Our starting design was a 68-residue minibinder, modelled with its third helix lying across a largely helical surface of the target, a putative transposase from Bacillaceae (possibly just one domain of it). Every structure and outcome you will meet here was computed rather than measured.

The target sequence: MIIHLLLLLGLTSGMRFAEMVGLTREDFNFFNHTININKSWGYTNKMHEGFGPTKNEQSVRVIKMDKETMNEFKILFDTIPDNIHRLVFYSPLSKYKVVSNGYANKVLKELLTDLDIDPISVHGLRHTHASVLLYEGVSVYYVSRRLRHGDIETTLNTYTHVVKELEERDQMKTARVFERMLG

The starting binder: PMTIEEQIRAGAERRVRFYQARGLSPRLGEELRQRIIAIREKAEREGWPPSFWEFHFLLQALIVVSRN

The predicted pose of the binder on its target:
């Protein structure tokens, strides 16, 4: 179902909800496995007027994606007809013609309950995305740029728990680096 | 007492049962089970904290359920 693909994208991309529902098919490059994030879908005072810019110019970006997520969207595009707005998360019965944030949060809550995982919101998928990257050793600098946090201090403050766990691991790594070079 | 391998298999079965009760096909249920087992085994070998392998579970569930 398309709602599960939105949640998957939120987890694997770190995109804001408004950015995801603003995606059109031409934003996907299946040759390079990239997504161009250059617009949002909304209205005055939120999401009222269809397409709009991202929150600011610093939020326009092209992100590299994993092959598995991109393949799921390629299958979606190959099997489901496009729509007049070219929206990836088109929902014609919705007031705003896209999947609603409320419905996305409802489906996510059900999934997390079934997995016995403490609940998080759709926005929380960005935090999960960043935390996983930091745990895997992706640099704080890159994570900050990918999410467009604005500065590295904001990223560190948001993910303090993960950063502290990494410090202990990195102390051991530091000692081992020179042990390997001298051995 | 259960071995670690038995515990991992039982945990995977419990999670798959929730999705099968909600209409996940037997084929996708088997795929989800294998993915959960593989993640938990890797988590055990590499010493992953529960929050990290739980995030992996969410990722695999989203991929598998999206195909149902």
């Amino acid at each position: 179902m398309i709602i599960h693909l939105l949640l998957l994208l939120g987890l694997t991309s770190g995109m804001r909800f408004a950015e995801m529902v603003g995606l059109t098919r031409e934003d996907f490059n299946f040759f390079n496995h990239t997504i161009n994030i250059n617009k949002s879908w909304g209205y005055t005072n939120k999401m009222h007027e269809g397409f709009g810019p991202t929150k600011n110019e610093q939020s326009v970006r092209v992100i590299k994606m994993d092959k598995e997520t991109m393949n799921e969207f390629k299958i979606l595009f190959d099997t489901i007809p496009d729509n007049i707005h070219r929206l990836v998360f088109y929902s014609p019965l919705s007031k705003y013609k896209v999947v609603s944030n409320g419905y996305a949060n409802k489906v996510l809550k059900e999934l997390l309950t079934d997995l016995d995982i403490d609940p998080i919101s759709v926005h929380g998928l960005r935090h999960t995305h960043a935390s996983v990257l930091l745990y895997e050793g992706v640099s704080v600098y890159y994570v900050s740029r990918r999410l467009r946090h604005g500065d590295i201090e904001t990223t560190l403050n948001t993910y303090t728990h993960v950063v502290k766990e990494l410090e202990e691991r990195d102390q051991m790594k530091t000692a081992r680096v020179f042990e390997r070079m001298l051995g | 007492p259960m071995t670690i391998e038995e515990q991992i298999r039982a945990g995977a079965e419990r999670r798959v049962r929730f999705y099968q009760a909600r209409g996940l096909s037997p084929r996708l249920g088997e795929e989800l089970r294998q993915r959960i087992i593989a993640i938990r085994e890797k988590a055990e070998r590499e010493g992953w904290p529960p929050s990290f392998w739980e995030f992996h579970f969410l990722l695999q569930a989203l991929i598998v359920v999206s195909r149902n």

In the middle of that third helix, the binder's Leu58, Leu59, Leu62 and Ile63 met a patch of target leucines. At one end, its Phe52 and Phe55 lay around the target's Val132, and at the other, its Arg67 paired with the target's Glu72. The binder's first helix added contacts around the target's Asp114.

## Trial 1: Phe57Ile

The predicted verdict on Phe57Ile was an improvement. In the binder's third helix, phenylalanine had only grazed the target's Leu115, whereas isoleucine settled against it. A smaller, branched side chain probably fitted that leucine better, though other contacts shifted too. This variant became the current lead.

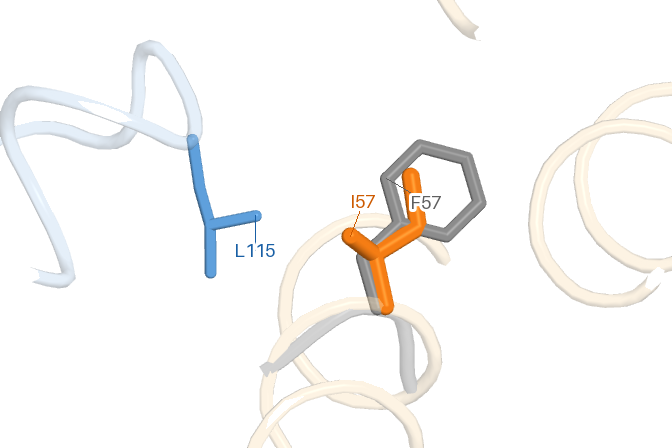
Phe57Ile beside the target's Leu115, with the old side chain gray, the new one orange and the target blue. In every panel, a dashed line is a polar contact in that particular model; some don't hold up in repeat predictions, and the text doesn't count them.

## Trial 2: Phe52Pro

According to the prediction, Phe52Pro made the binder far worse at holding the target. Early in the third helix, phenylalanine had rested on the target's Tyr135 and Glu136, while proline reached only Tyr135. Losing the broad aromatic face was the likely cost, and proline may also have disturbed the helix. The edit was dropped.

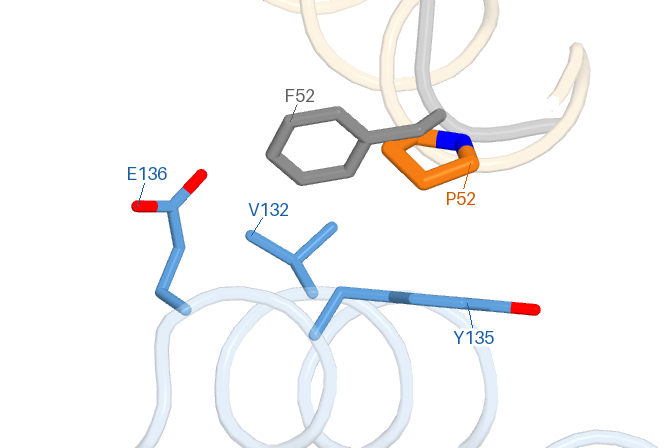
Phe52Pro with the target's Val132, Tyr135 and Glu136.

## Trial 3: Glu54Trp

For the Glu54Trp variant, the predicted strength of binding shrank. Both side chains at this third-helix position touched the target's Ile117, so the contacts alone did not explain the loss. Perhaps the bulky indole was hard to accommodate. The current lead kept its glutamate.

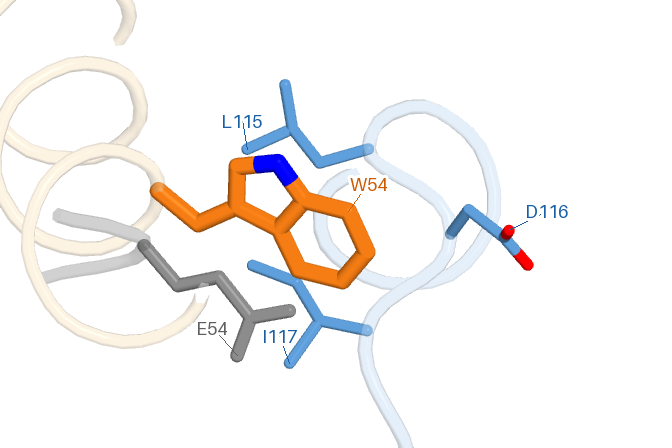
Glu54Trp near the target's Leu115, Asp116 and Ile117.

## Trial 4: Ser51Phe

The computed result for Ser51Phe was an improvement. Serine, near the start of the third helix, had no lasting contact with the target. Phenylalanine reached the target's Ser131, Val132, Tyr135 and Val162. Covering this partly hydrophobic surface may have helped, but so may replacing serine, a rather poor helix former. The edit joined Phe57Ile in the current lead.

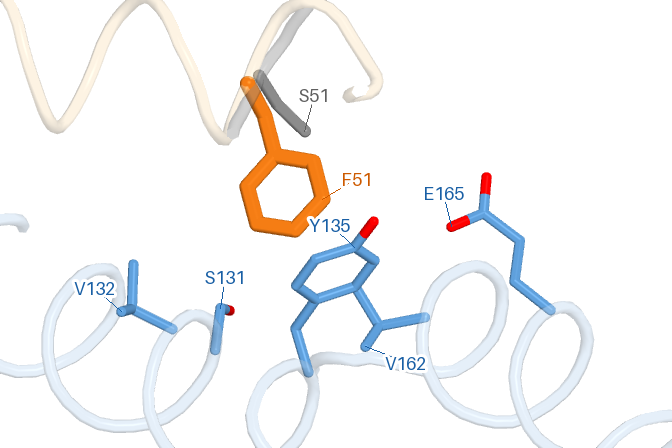
Ser51Phe among the target's Ser131, Val132, Tyr135, Val162 and Glu165.

## Trial 5: Tyr19Glu

By the prediction, Tyr19Glu left the binder about as good at holding the target. This first-helix tyrosine had leaned on the target's Leu111 and Asp114, while glutamate found no stable partner. The binder's Phe18 and Arg22 took up contact with that leucine, which may have compensated. The current lead stood.

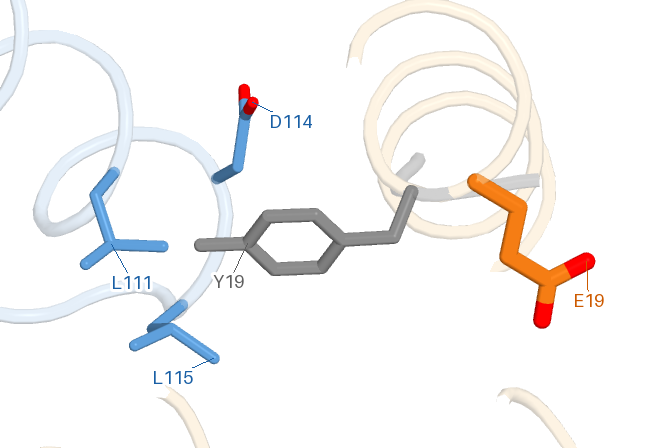
Tyr19Glu with the target's Leu111, Asp114 and Leu115.

## Trial 6: Arg15Trp

With Arg15Trp, the modelled strength of binding persisted. From the first helix, arginine had touched the target's Leu115 and hydrogen-bonded to its backbone, whereas tryptophan merely brushed it. A new salt bridge from the binder's Arg14 to the target's Asp116 perhaps helped offset the loss. The edit was not kept.

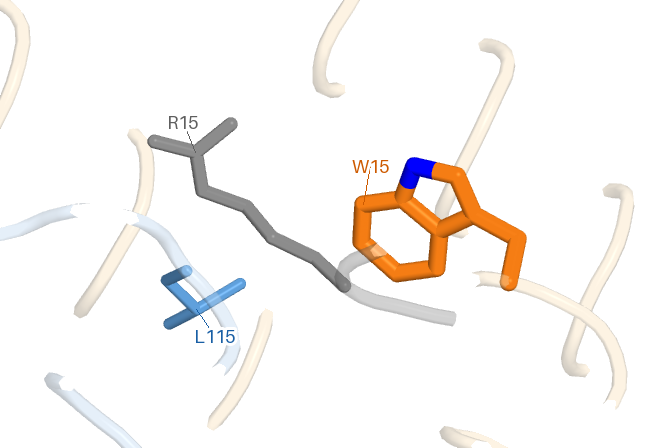
Arg15Trp beside the target's Leu115, with the old binder laid onto the new pose.

## Trial 7: Tyr19Leu

In summary, Tyr19Leu was a predicted improvement. Leucine kept tyrosine's contact with the target's Asp114 but gave up the one with Leu111. Meanwhile, the binder's Arg14 and Arg22 gained salt bridges to the target's Asp116 and Glu110, respectively. Since leucine itself touched less, the benefit may have been indirect, through a better seating of the first helix that glutamate had not provided. The current lead now carried Phe57Ile, Ser51Phe and Tyr19Leu.

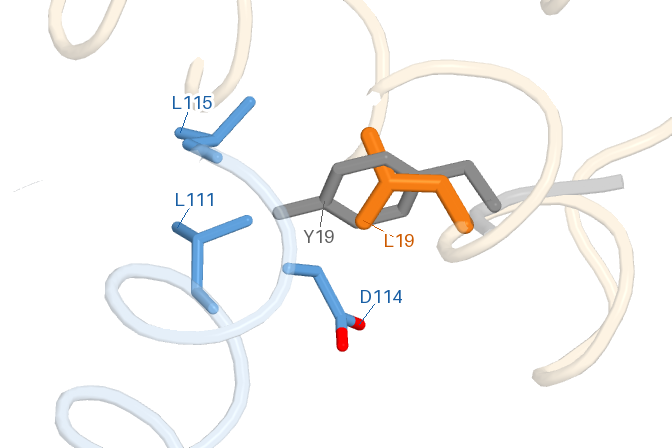
Tyr19Leu near the target's Leu111, Asp114 and Leu115.

## Trial 8: Glu54Val

According to the prediction, Glu54Val made the binder no better or worse at holding the target. Valine lay against the target's Ile117 just as glutamate had, suggesting that this contact did not need a charge. The current lead was unchanged.

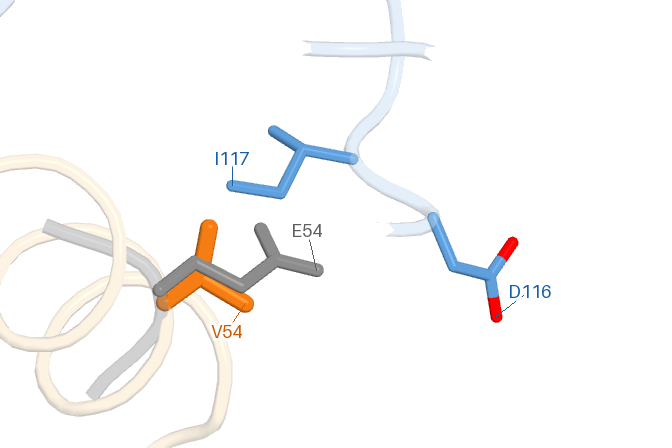
Glu54Val with the target's Asp116 and Ile117.

## Trial 9: Glu54Pro

For the Glu54Pro variant, the expected strength of binding held roughly steady. Proline, too, preserved the contact with Ile117, in a target loop. Helices often tolerate proline near their beginning, and this position seemed to object more to tryptophan's bulk than to a constrained backbone. The edit was set aside.

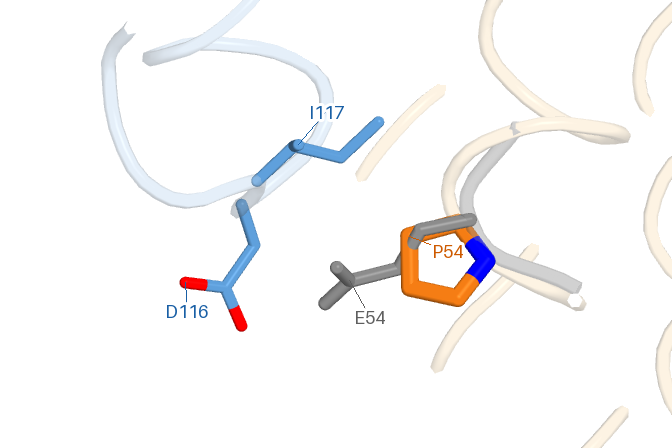
Glu54Pro beside the target's Asp116 and Ile117.

## Trial 10: Leu62Tyr

The predicted verdict on Leu62Tyr was a setback. This third-helix leucine had nestled among the target's His4, Leu7, Leu8 and Leu111. Tyrosine kept those partners and added the target's Leu11 and Leu108, so notice that touching more did not help. A larger ring with a polar hydroxyl probably suited this greasy patch poorly. Leucine stayed.

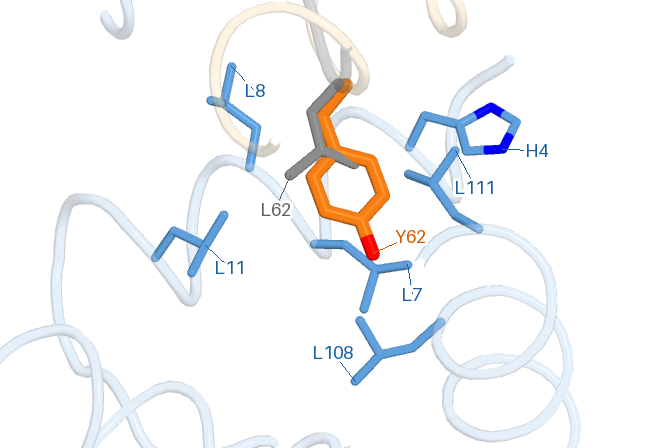
Leu62Tyr among the target's His4, Leu7, Leu8, Leu11, Leu108 and Leu111.

## Trial 11: Pro49Asn

As modelled, Pro49Asn left the binder's hold on the target about the same. In the loop before the third helix, proline had rested on the target's Tyr135. Asparagine instead hydrogen-bonded to the target's Glu165, while the binder's Phe51 changed some of its partners. It looked like an even trade, and the current lead kept proline.

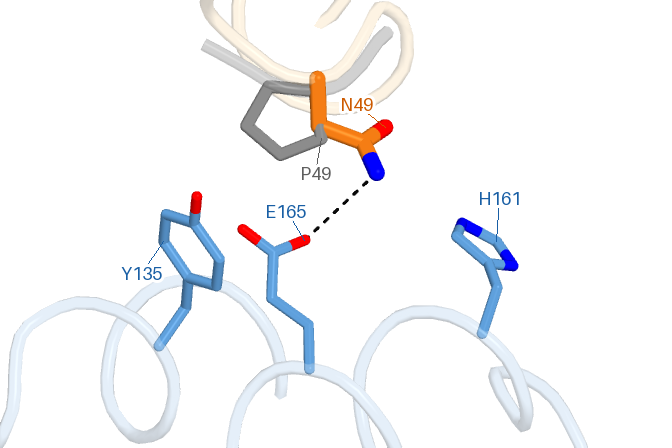
Pro49Asn with the target's Tyr135, His161 and Glu165.

## Trial 12: Ser66Arg

For Ser66Arg, the computed strength of binding persisted. Late in the third helix, arginine retained serine's backbone hydrogen bond to the target's Met1 and its contact with Leu5. It also reached the target's His4 and formed a salt bridge with Glu72. That glutamate already had a partner in the binder's Arg67, so another may have added little. The edit was not carried forward.

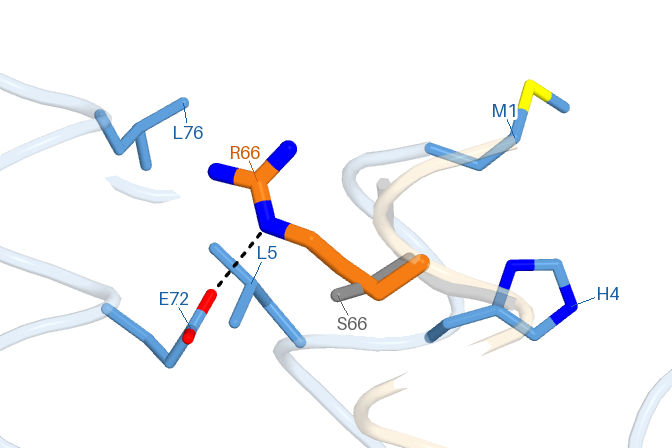
Ser66Arg near the target's Met1, His4, Leu5, Glu72 and Leu76.

## Trial 13: Phe51Lys

In summary, Phe51Lys was predicted to be a neutral change. In the current lead, phenylalanine lay against the target's Ser131, Tyr135 and Glu165, yet lysine made no persistent contact. The contacts did not explain this tolerance, and it cast doubt on aromatic packing as the reason phenylalanine had beaten serine. Both longer residues may simply have suited the helix better. Phenylalanine stayed.

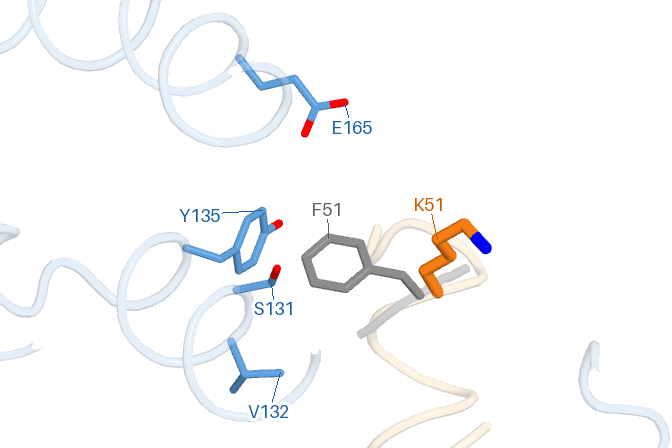
Phe51Lys with the target's Ser131, Val132, Tyr135 and Glu165.

## Trial 14: Ile57Val

By the prediction, Ile57Val made the binder neither better nor worse at holding the target. Valine, one carbon shorter, still met the target's Leu115. That supported the idea that a compact, branched side chain sufficed here. The current lead kept isoleucine.

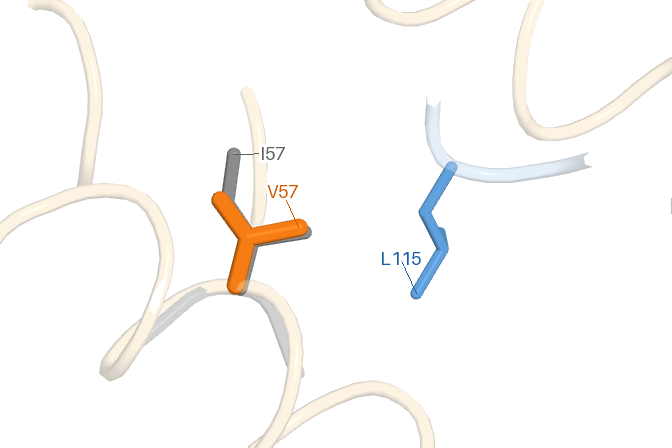
Ile57Val beside the target's Leu115.

## Trial 15: Phe52Tyr

For the Phe52Tyr variant, the predicted strength of binding stayed about level. Tyrosine kept the ring against the target's Tyr135 and Glu136, gaining a hydrogen bond to that glutamate but losing touch with Val132. Set beside the proline result, this suggested that the ring mattered more than the hydroxyl. The edit was not adopted.

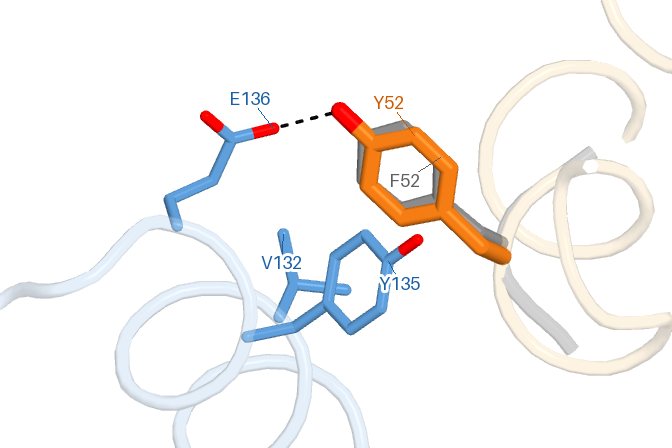
Phe52Tyr with the target's Val132, Tyr135 and Glu136.

The best design in the series was therefore the one from trial 7, carrying Tyr19Leu, Ser51Phe and Phe57Ile. It ranked far above the start in the predictions, and its interface was modelled with confidence.

Its sequence: PMTIEEQIRAGAERRVRFLQARGLSPRLGEELRQRIIAIREKAEREGWPPFFWEFHILLQALIVVSRN

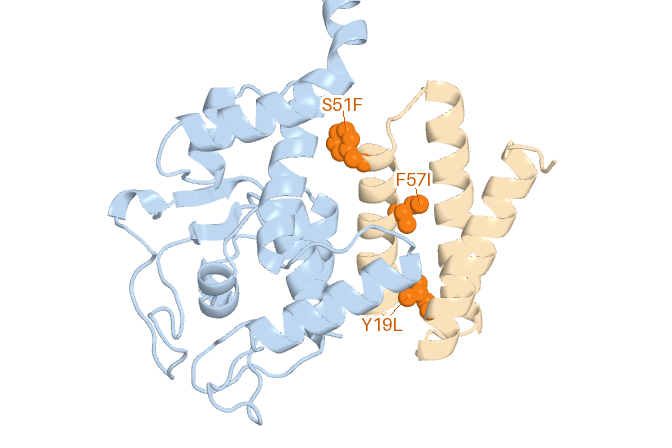
The whole final complex, with the target pale blue, the binder pale orange and the side chains that differ from the start as orange spheres.

So what did this target want from a binder? The predictions favored a hydrophobic third helix, with binder residues Phe55, Leu58, Leu59, Leu62 and Ile63 against the target's leucines, although only position 62 among these was varied. They favored an aromatic ring at binder position 52, isoleucine or valine at 57, and phenylalanine or lysine over serine at 51. On the first helix, they favored leucine at 19, with nearby arginines facing the target's acidic Glu110, Asp114 and Asp116.

Extra polar bonds from binder positions 49, 52 and 66 brought no clear predicted gain, and position 54 accepted glutamate, valine or proline. What the predictions argued against was tryptophan at 54, tyrosine at 62 and, above all, proline in place of the ring at 52.